Nanobody variants against a bacterial nucleotidyltransferase domain protein

The starting design is a 118-residue nanobody that sits against a bacterial polymerase beta nucleotidyltransferase domain-containing protein. All structures and binding effects here are computed, and none was measured experimentally.

Target sequence: MPALDLPERHLHTLLALLKTHTPQAQVWAYGSRVNGKSHEGSDLDLVLRNPSNLSQDVPGWIELKQALQDSNLPMMVDVHQWSRLPQAFHANIEAGYVCLQV

Starting nanobody: EVQLVESGGGLVQAGGSLRLSCAASGFTVSSYLMGWYRQAPGKQRVVVASIMRSGYTAYPDSVKGRFTISRDNAKNTVYLQMNSLKPEDTAVYYCAKYDSGGVEPSHWGQGTQVTVSS

Here is the predicted structure of the unmutated complex.
């Protein structure tokens, strides 16, 4: 099973912000921090999925992005909406992710 | 003013290679989702490569393994390396910039012609 390359203190901060701003979203991490190719400065790639309808945006996305930017997380957190990503990204992300919020 | 200028197109034999360049101005390429599209005569413009701000890339099956998108942030330039070219790759190729929240590109280059002869 893939594991997220993120220090526990940062994971705790991240999960709290996800719960606060996008509590109904399914949230997946993907990219270098999931596929074993990360380093200390790597971006954290997140995608928000609306479990009620994957074609719809997740409410609270803008507030979440602002909160992440204002937080003490040391890396850039790149947050995308599943509903807004070019289709080719869906298959890539489905092949390697960690679920952070159900 | 956002501008995207493609170059590097031309005539190439099947099995050959080309590298396209997209020189950007008015924004920083590493801050946005960027893509390469192509349009064959009488067809819709379709995406052939995308790169996220983080560097995460995606390709449709038709070009996966043959095409590679990359960027050089010092030159503010996006590239498309095209290998093992086929006649069906013949098209006008466009560089595209997305806005931060958009599902489709907000800005396009003028395009560069790629012609693959058999």
């Amino acid at each position: 099973m893939p594991a997220l390359d993120l220090p526990e203190r940062h994971l705790h901060t991240l999960l709290a912000l996800l719960k606060t701003h996008t509590p109904q979203a399914q949230v997946w991490a993907y990219g270098s921090r999931v596929n074993g190719k990360s380093h200390e400065g790597s971006d954290l790639d997140l995608v928000l999925r609306n479990p009620s309808n994957l074609s719809q945006d997740v409410p609270g996305w803008i507030e979440l992005k602002q909160a992440l930017q204002d937080s003490n997380l040391p890396m850039m957190v790149d947050v995308h909406q599943w509903s807004r990503l070019p289709q080719a990204f869906h298959a890539n992300i489905e092949a390697g992710y960690v679920c952070l919020q159900v | 003013e956002v501008q995207l200028v493609e170059s590097g197109g031309g005539l190439v034999q099947a099995g050959g290679s080309l590298r396209l360049s997209c020189a950007a101005s008015g924004f920083t390429v590493s801050s946005y989702l960027m893509g390469w599209y192509r349009q064959a005569p009488g067809k819709q413009r379709v995406v052939v490569a995308s790169i996220m701000r983080s560097g995460y890339t995606a390709y449709p099956d038709s070009v996966k393994g043959r095409f590679t998108i990359s960027r050089d942030n010092a030159k503010n330039t996006v590239y498309l390396q095209m290998n093992s070219l086929k006649p069906e790759d013949t098209a006008v190729y466009y560089c595209a910039k997305y806005d931060s929240g958009g599902v489709e590109p907000s800005h396009w280059g003028q395009g560069t012609q790629v012609t693959v002869s058999s």

Numbering runs sequentially along each chain and follows no antibody scheme. Residues belong to the nanobody unless marked as the target's. In CDR1, L33 rests against target P86 and F89. CDR2 spreads over target Y30, H80 and the stretch from L85 to I93, while R53 forms a salt bridge with target D78 and S54 hydrogen-bonds to target D45. CDR3 reaches target R84 and P86. Each variant is compared with the baseline, the best design up to that point.

1. What does L33F do, given that the leucine lies against target P86 and F89? Prediction: The swap is predicted to strengthen binding and enters the baseline. F33 keeps both contacts and adds target H80 and L85, so the larger ring probably fills this largely nonpolar patch more fully. Nearby contacts shift, and T57 loses a backbone hydrogen bond to target N92.

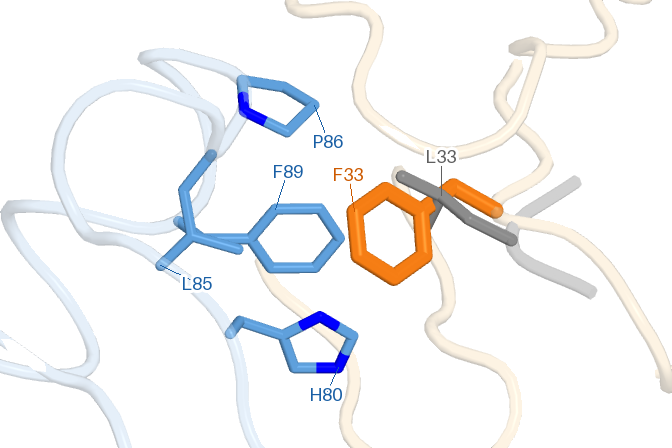
L33F beside target H80, L85, P86 and F89, with the old side chain gray, the new one orange and target residues blue. These views use one predicted model apiece and draw its polar contacts as dashes; the description keeps to bonds found in a majority of the models.

2. S54 hydrogen-bonds to target D45, and G101 only grazes target R84. How does S54D+G101I fare? Prediction: This variant is predicted to bind far worse, with no reliable bound arrangement, and is dropped. Aspartate would put a negative charge near target D43 and D45, which makes repulsion plausible, but its effect cannot be separated from that of the isoleucine.

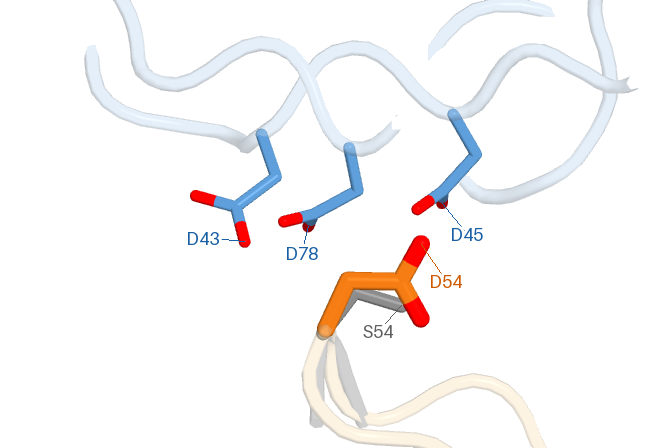
S54D laid onto the baseline's pose, near target D43, D45 and D78.

3. Y56 touches target Y30, G31, F89, N92 and I93, and hydrogen-bonds to the backbone of the last two. What follows from Y56N? Prediction: The swap is predicted to be strongly deleterious, and the baseline stands. The nanobody can no longer be placed with confidence. Asparagine can form hydrogen bonds, but it is probably too short to cover the same surface or reach the same backbone atoms.

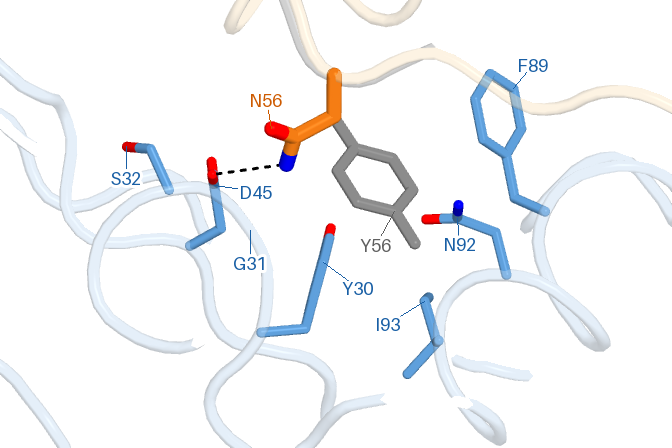
Y56N among target Y30, G31, F89, N92 and I93.

4. S50 sits against target F89. What is the effect of S50F? Prediction: It is predicted to weaken binding greatly and is not kept. No dependable complex emerges. Although two phenylalanines can stack, the space at position 50 may be too tight for a ring.

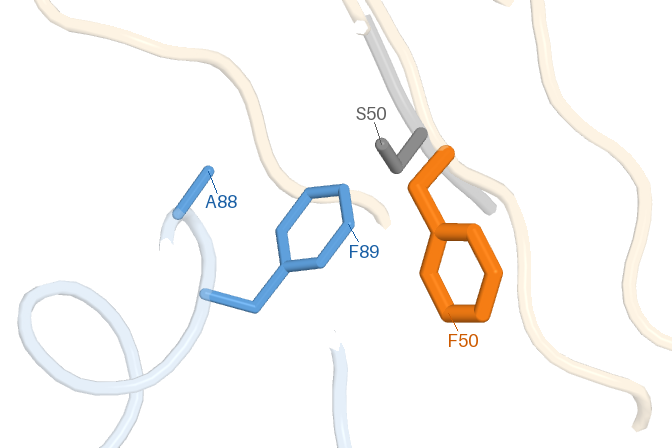
S50F next to target A88 and F89.

5. A58 contacts target F89 and N92, while G102 brushes target R84 and P86. How does A58S+G102A compare? Prediction: The pair is predicted to be deleterious, so the baseline is unchanged. S58 keeps the alanine's contacts and hydrogen-bonds to the backbone of target A88, and K64 gains a hydrogen bond to target N92. These bonds may not repay the cost of removing water from polar groups, or CDR3 may need glycine's flexibility at 102. The contacts do not settle the cause.

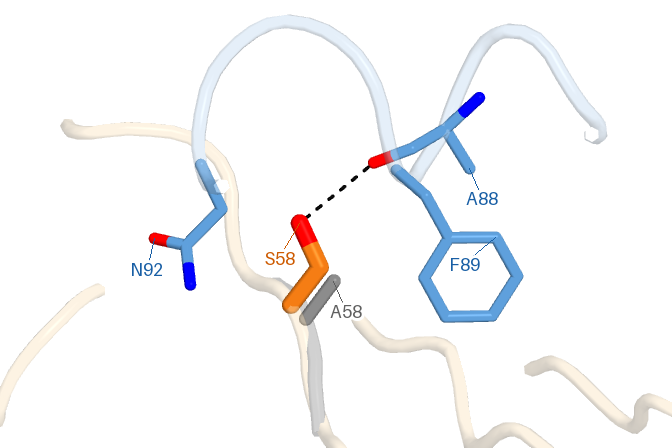
A58S with target A88, F89 and N92.

6. M52 lies against target Y30, L85 and F89, and Y56 combines ring contacts with hydrogen bonds to the backbone of target N92 and I93. What comes of M52L+Y56F? Prediction: The variant is predicted to bind worse and is set aside. L52 touches target Y30, H80 and F89. F56 keeps the ring contacts but loses both hydrogen bonds, making the missing hydroxyl a likely cause, though this pair does not isolate it.

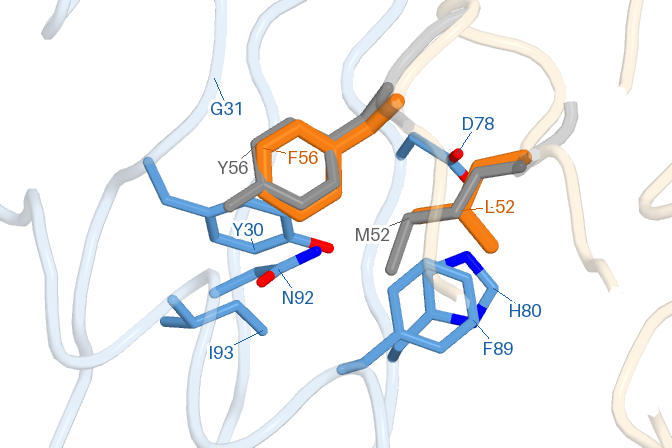
M52L+Y56F amid target Y30, H80, F89, N92 and I93.

7. Y98 leans on target P86. What happens with Y98V? Prediction: The swap is predicted to be neutral, and the baseline retains tyrosine. V98 has no consistent contact with the target, while other contacts are both gained and lost. The tyrosine's contact with the proline seems to contribute little, or the shifts elsewhere make up for it.

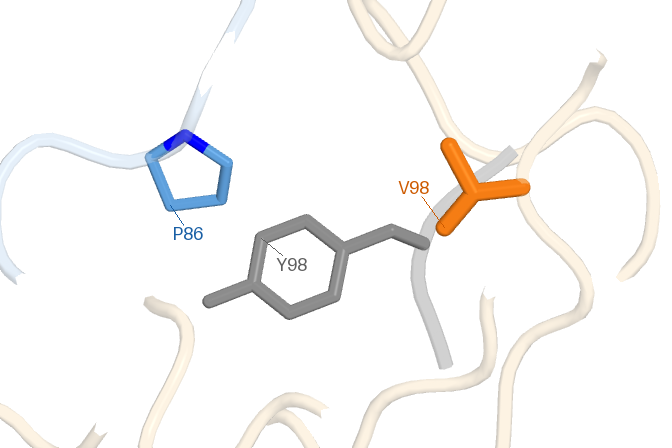
Y98V near target P86.

8. M52 still meets target Y30, L85 and F89, and T57 only skims target N92. What does M52L+T57L do? Prediction: Together the swaps are predicted to strengthen binding, and both join the baseline. L52 contacts target Y30, H80 and F89, and the backbone of L57 hydrogen-bonds to target N92. Among other shifts, R53 reaches target M76, the S100 backbone bonds to target K65, and F33 leaves target L85. Since L57 interacts through its backbone, any benefit from its side chain may be indirect. M52L also appears in variant 6, with the opposite result, and neither swap can be credited alone.

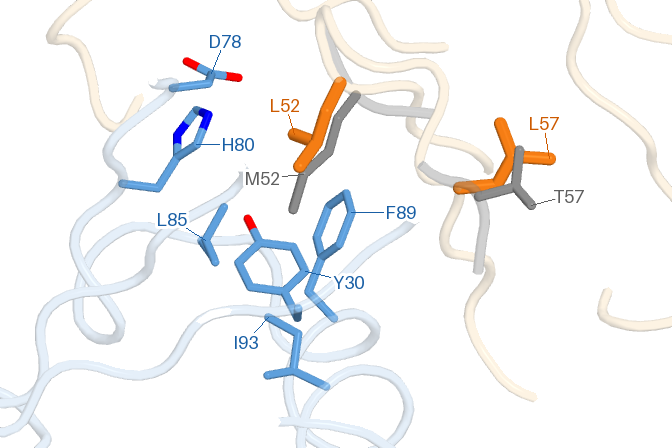
M52L+T57L with target Y30, H80, L85, F89 and I93.

9. L52 now nestles among target Y30, H80 and F89. How does L52S fare? Prediction: Serine is predicted to be highly deleterious, so leucine stays. The bound arrangement becomes uncertain. A small polar side chain would probably leave a gap among these three rings.

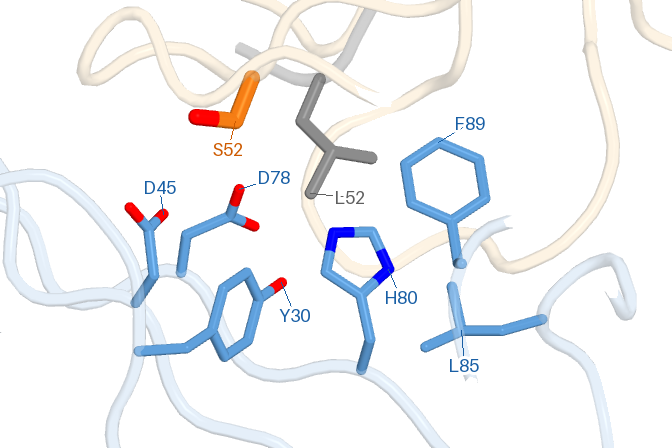
L52S facing target Y30, H80, L85 and F89.

10. In the current baseline, G101 makes only glancing contact with target W61 and K65. What is the effect of G101Y? Prediction: This variant is predicted to bind better and becomes the baseline. Y101 lies against target W61, I62 and K65, although the S100 backbone loses its hydrogen bond to that lysine. The gain may come from added contact with this target helix, or from a less flexible loop once glycine is replaced.

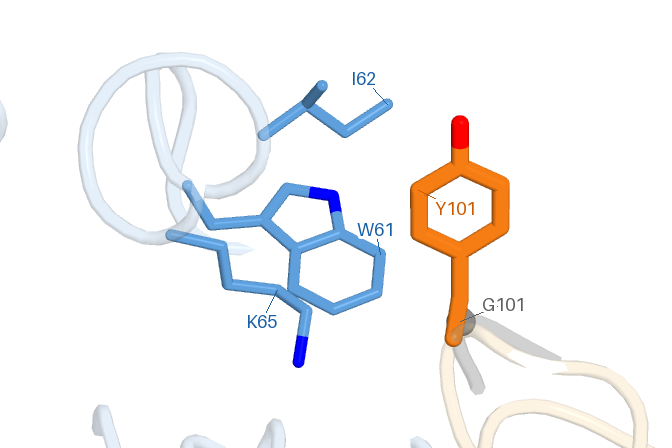
G101Y alongside target W61, I62 and K65.

11. R53 now forms a salt bridge with target D43 and touches target M76, while Y59 scarcely reaches target A88. What follows from R53H+Y59R? Prediction: The combination is predicted to weaken binding sharply and is discarded. It yields no trustworthy placement. Histidine is shorter than arginine and mostly uncharged, so the salt bridge would probably be lost, but R59 could also contribute.

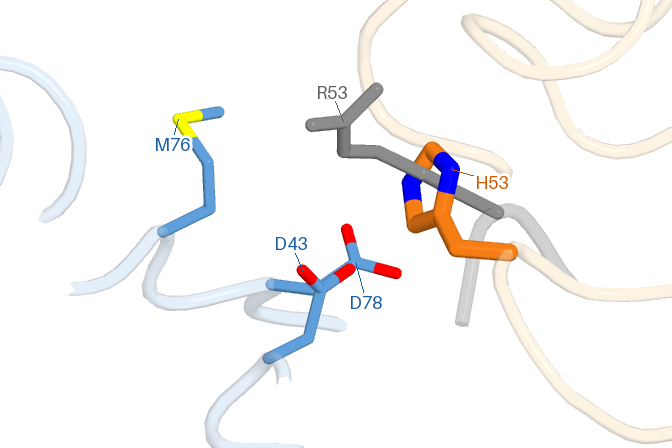
R53H laid onto the baseline's pose, near target D43, M76 and D78.

12. Y101 covers target W61, I62 and K65. How does Y101S compare? Prediction: Binding is predicted to stay about the same, and Y101 is retained. S101 touches only target W61, and the S100 backbone regains its hydrogen bond to target K65. A large ring therefore seems unnecessary. The restored bond may compensate, or the contact with target W61 that both residues share may be enough.

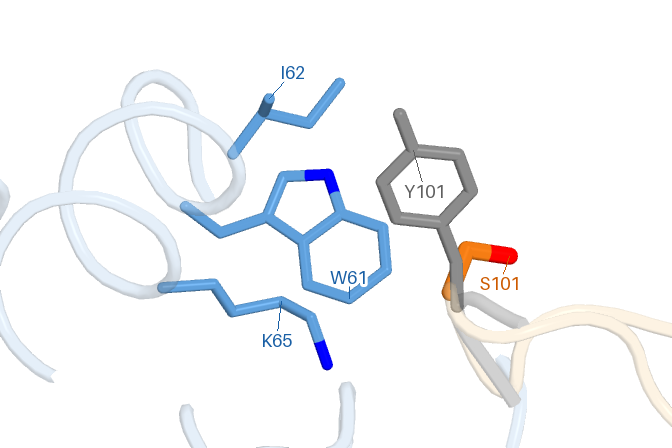
Y101S beside target W61, I62 and K65.

13. A58 sits against target A88 and F89. What does A58M do? Prediction: Methionine is predicted to weaken binding, so alanine remains. M58 contacts target F89, N92 and I93. V47 and F33 pick up some contacts, but F33 loses target P86 and F89, and L52 also loses target F89. The longer side chain appears to disturb the fit of its neighbors around that ring.

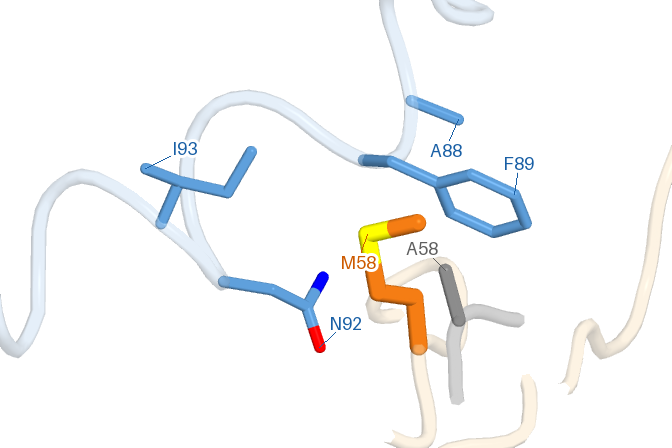
A58M among target A88, F89, N92 and I93.

14. Y98 now only grazes target P86. What comes of Y98W? Prediction: The variant is predicted to bind much worse and is not carried forward. W98 makes no lasting target contact, and Y56 loses its hydrogen bond to the backbone of target I93. These changes do not readily explain so large an effect. Since valine is tolerated here, the bulkier ring may be distorting the nanobody's own loops.

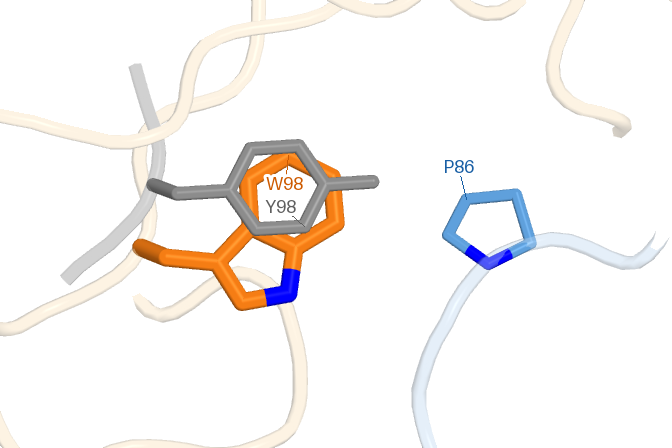
Y98W near target P86.

15. With L52 resting on target Y30, H80 and F89, how does L52R fare? Prediction: It is predicted to be severely deleterious, and the baseline holds. No convincing complex is obtained. Arginine would probably crowd the site and bury a charge there. Taken with L52S, this suggests a need for a medium-sized nonpolar side chain.

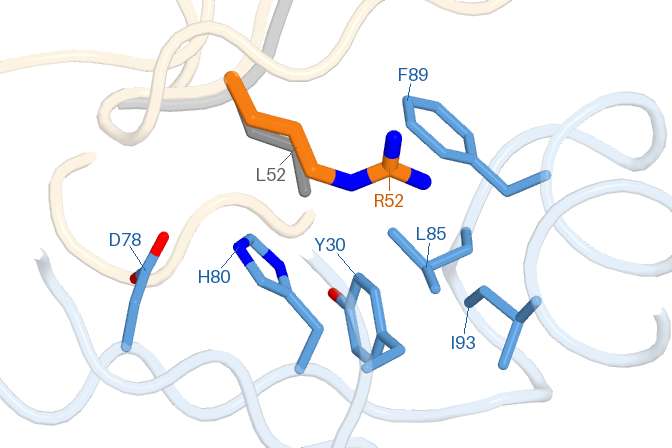
L52R laid onto the baseline's pose, with target Y30, D78, H80 and F89.

16. A58 remains in contact with target A88 and F89. What is the effect of A58I? Prediction: Isoleucine is predicted to weaken binding greatly and is rejected. The nanobody's position on the target becomes unreliable. A side chain that branches next to the backbone may be even harder to accommodate here than flexible methionine.

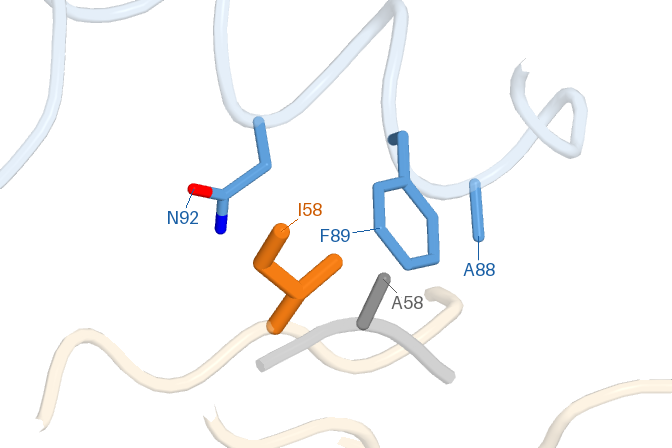
A58I next to target A88, F89 and N92.

17. R53 pairs with target D43 and touches target M76, while Y56 spans target Y30, G31, F89, N92 and I93. What happens with R53Q+Y56L? Prediction: This variant is predicted to bind far worse, leaving the baseline in place. Its contacts cannot be assigned reliably. Glutamine removes the positive charge and leucine removes both ring and hydroxyl, so either loss, or both, could be responsible.

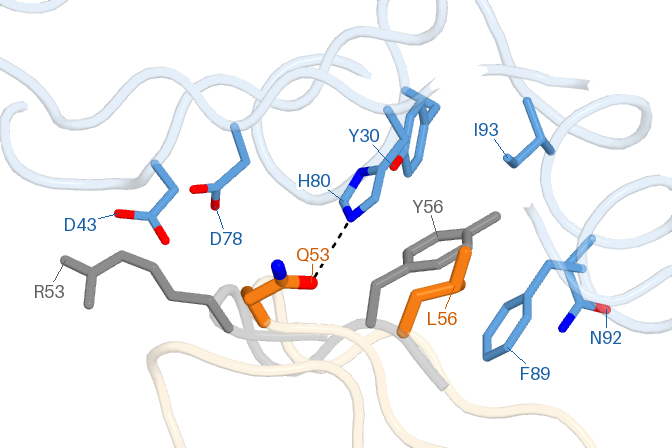
R53Q+Y56L with target Y30, D43, D78, F89, N92 and I93.

The best design overall is variant 10, which carries L33F+M52L+T57L+G101Y. It is predicted to bind far better than the starting design, and its interface is modelled with confidence.

Final nanobody: EVQLVESGGGLVQAGGSLRLSCAASGFTVSSYFMGWYRQAPGKQRVVVASILRSGYLAYPDSVKGRFTISRDNAKNTVYLQMNSLKPEDTAVYYCAKYDSYGVEPSHWGQGTQVTVSS

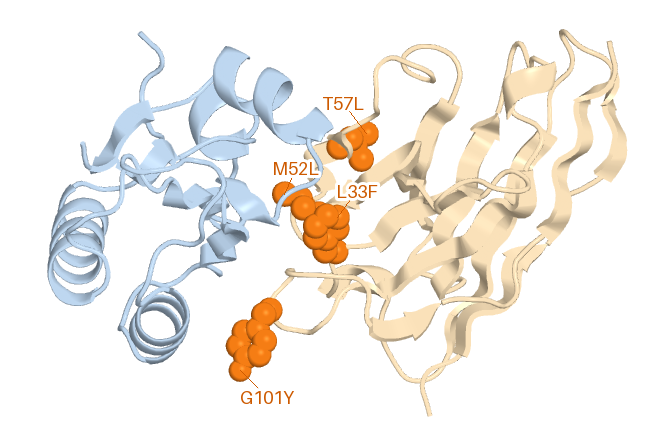
The whole final complex, with the target pale blue, the nanobody pale orange and the side chains that differ from the start as orange spheres.

The predictions favor a binder that fits closely around target F89 and the nearby target residues Y30, H80 and P86. That means phenylalanine over leucine at 33, a medium-sized nonpolar residue at 52, and tyrosine at 56, which offers both a ring and hydrogen bonds to the backbone of target N92 and I93. Leucines at 52 and 57 are favored as a pair. Facing target D43 and D45, positively charged R53 and hydrogen-bonding S54 appear worth keeping, though the evidence comes only from double swaps. At 101, tyrosine is favored over glycine, and serine, which also touches target W61, does about as well.

The predictions argue against bulk at 50 and 58, a small polar or charged residue at 52, and tryptophan at 98, where valine is tolerated. Negative charge at 54 is probably also best avoided. Added contacts or hydrogen bonds do not by themselves improve predicted binding, particularly when they disturb the fit around target F89.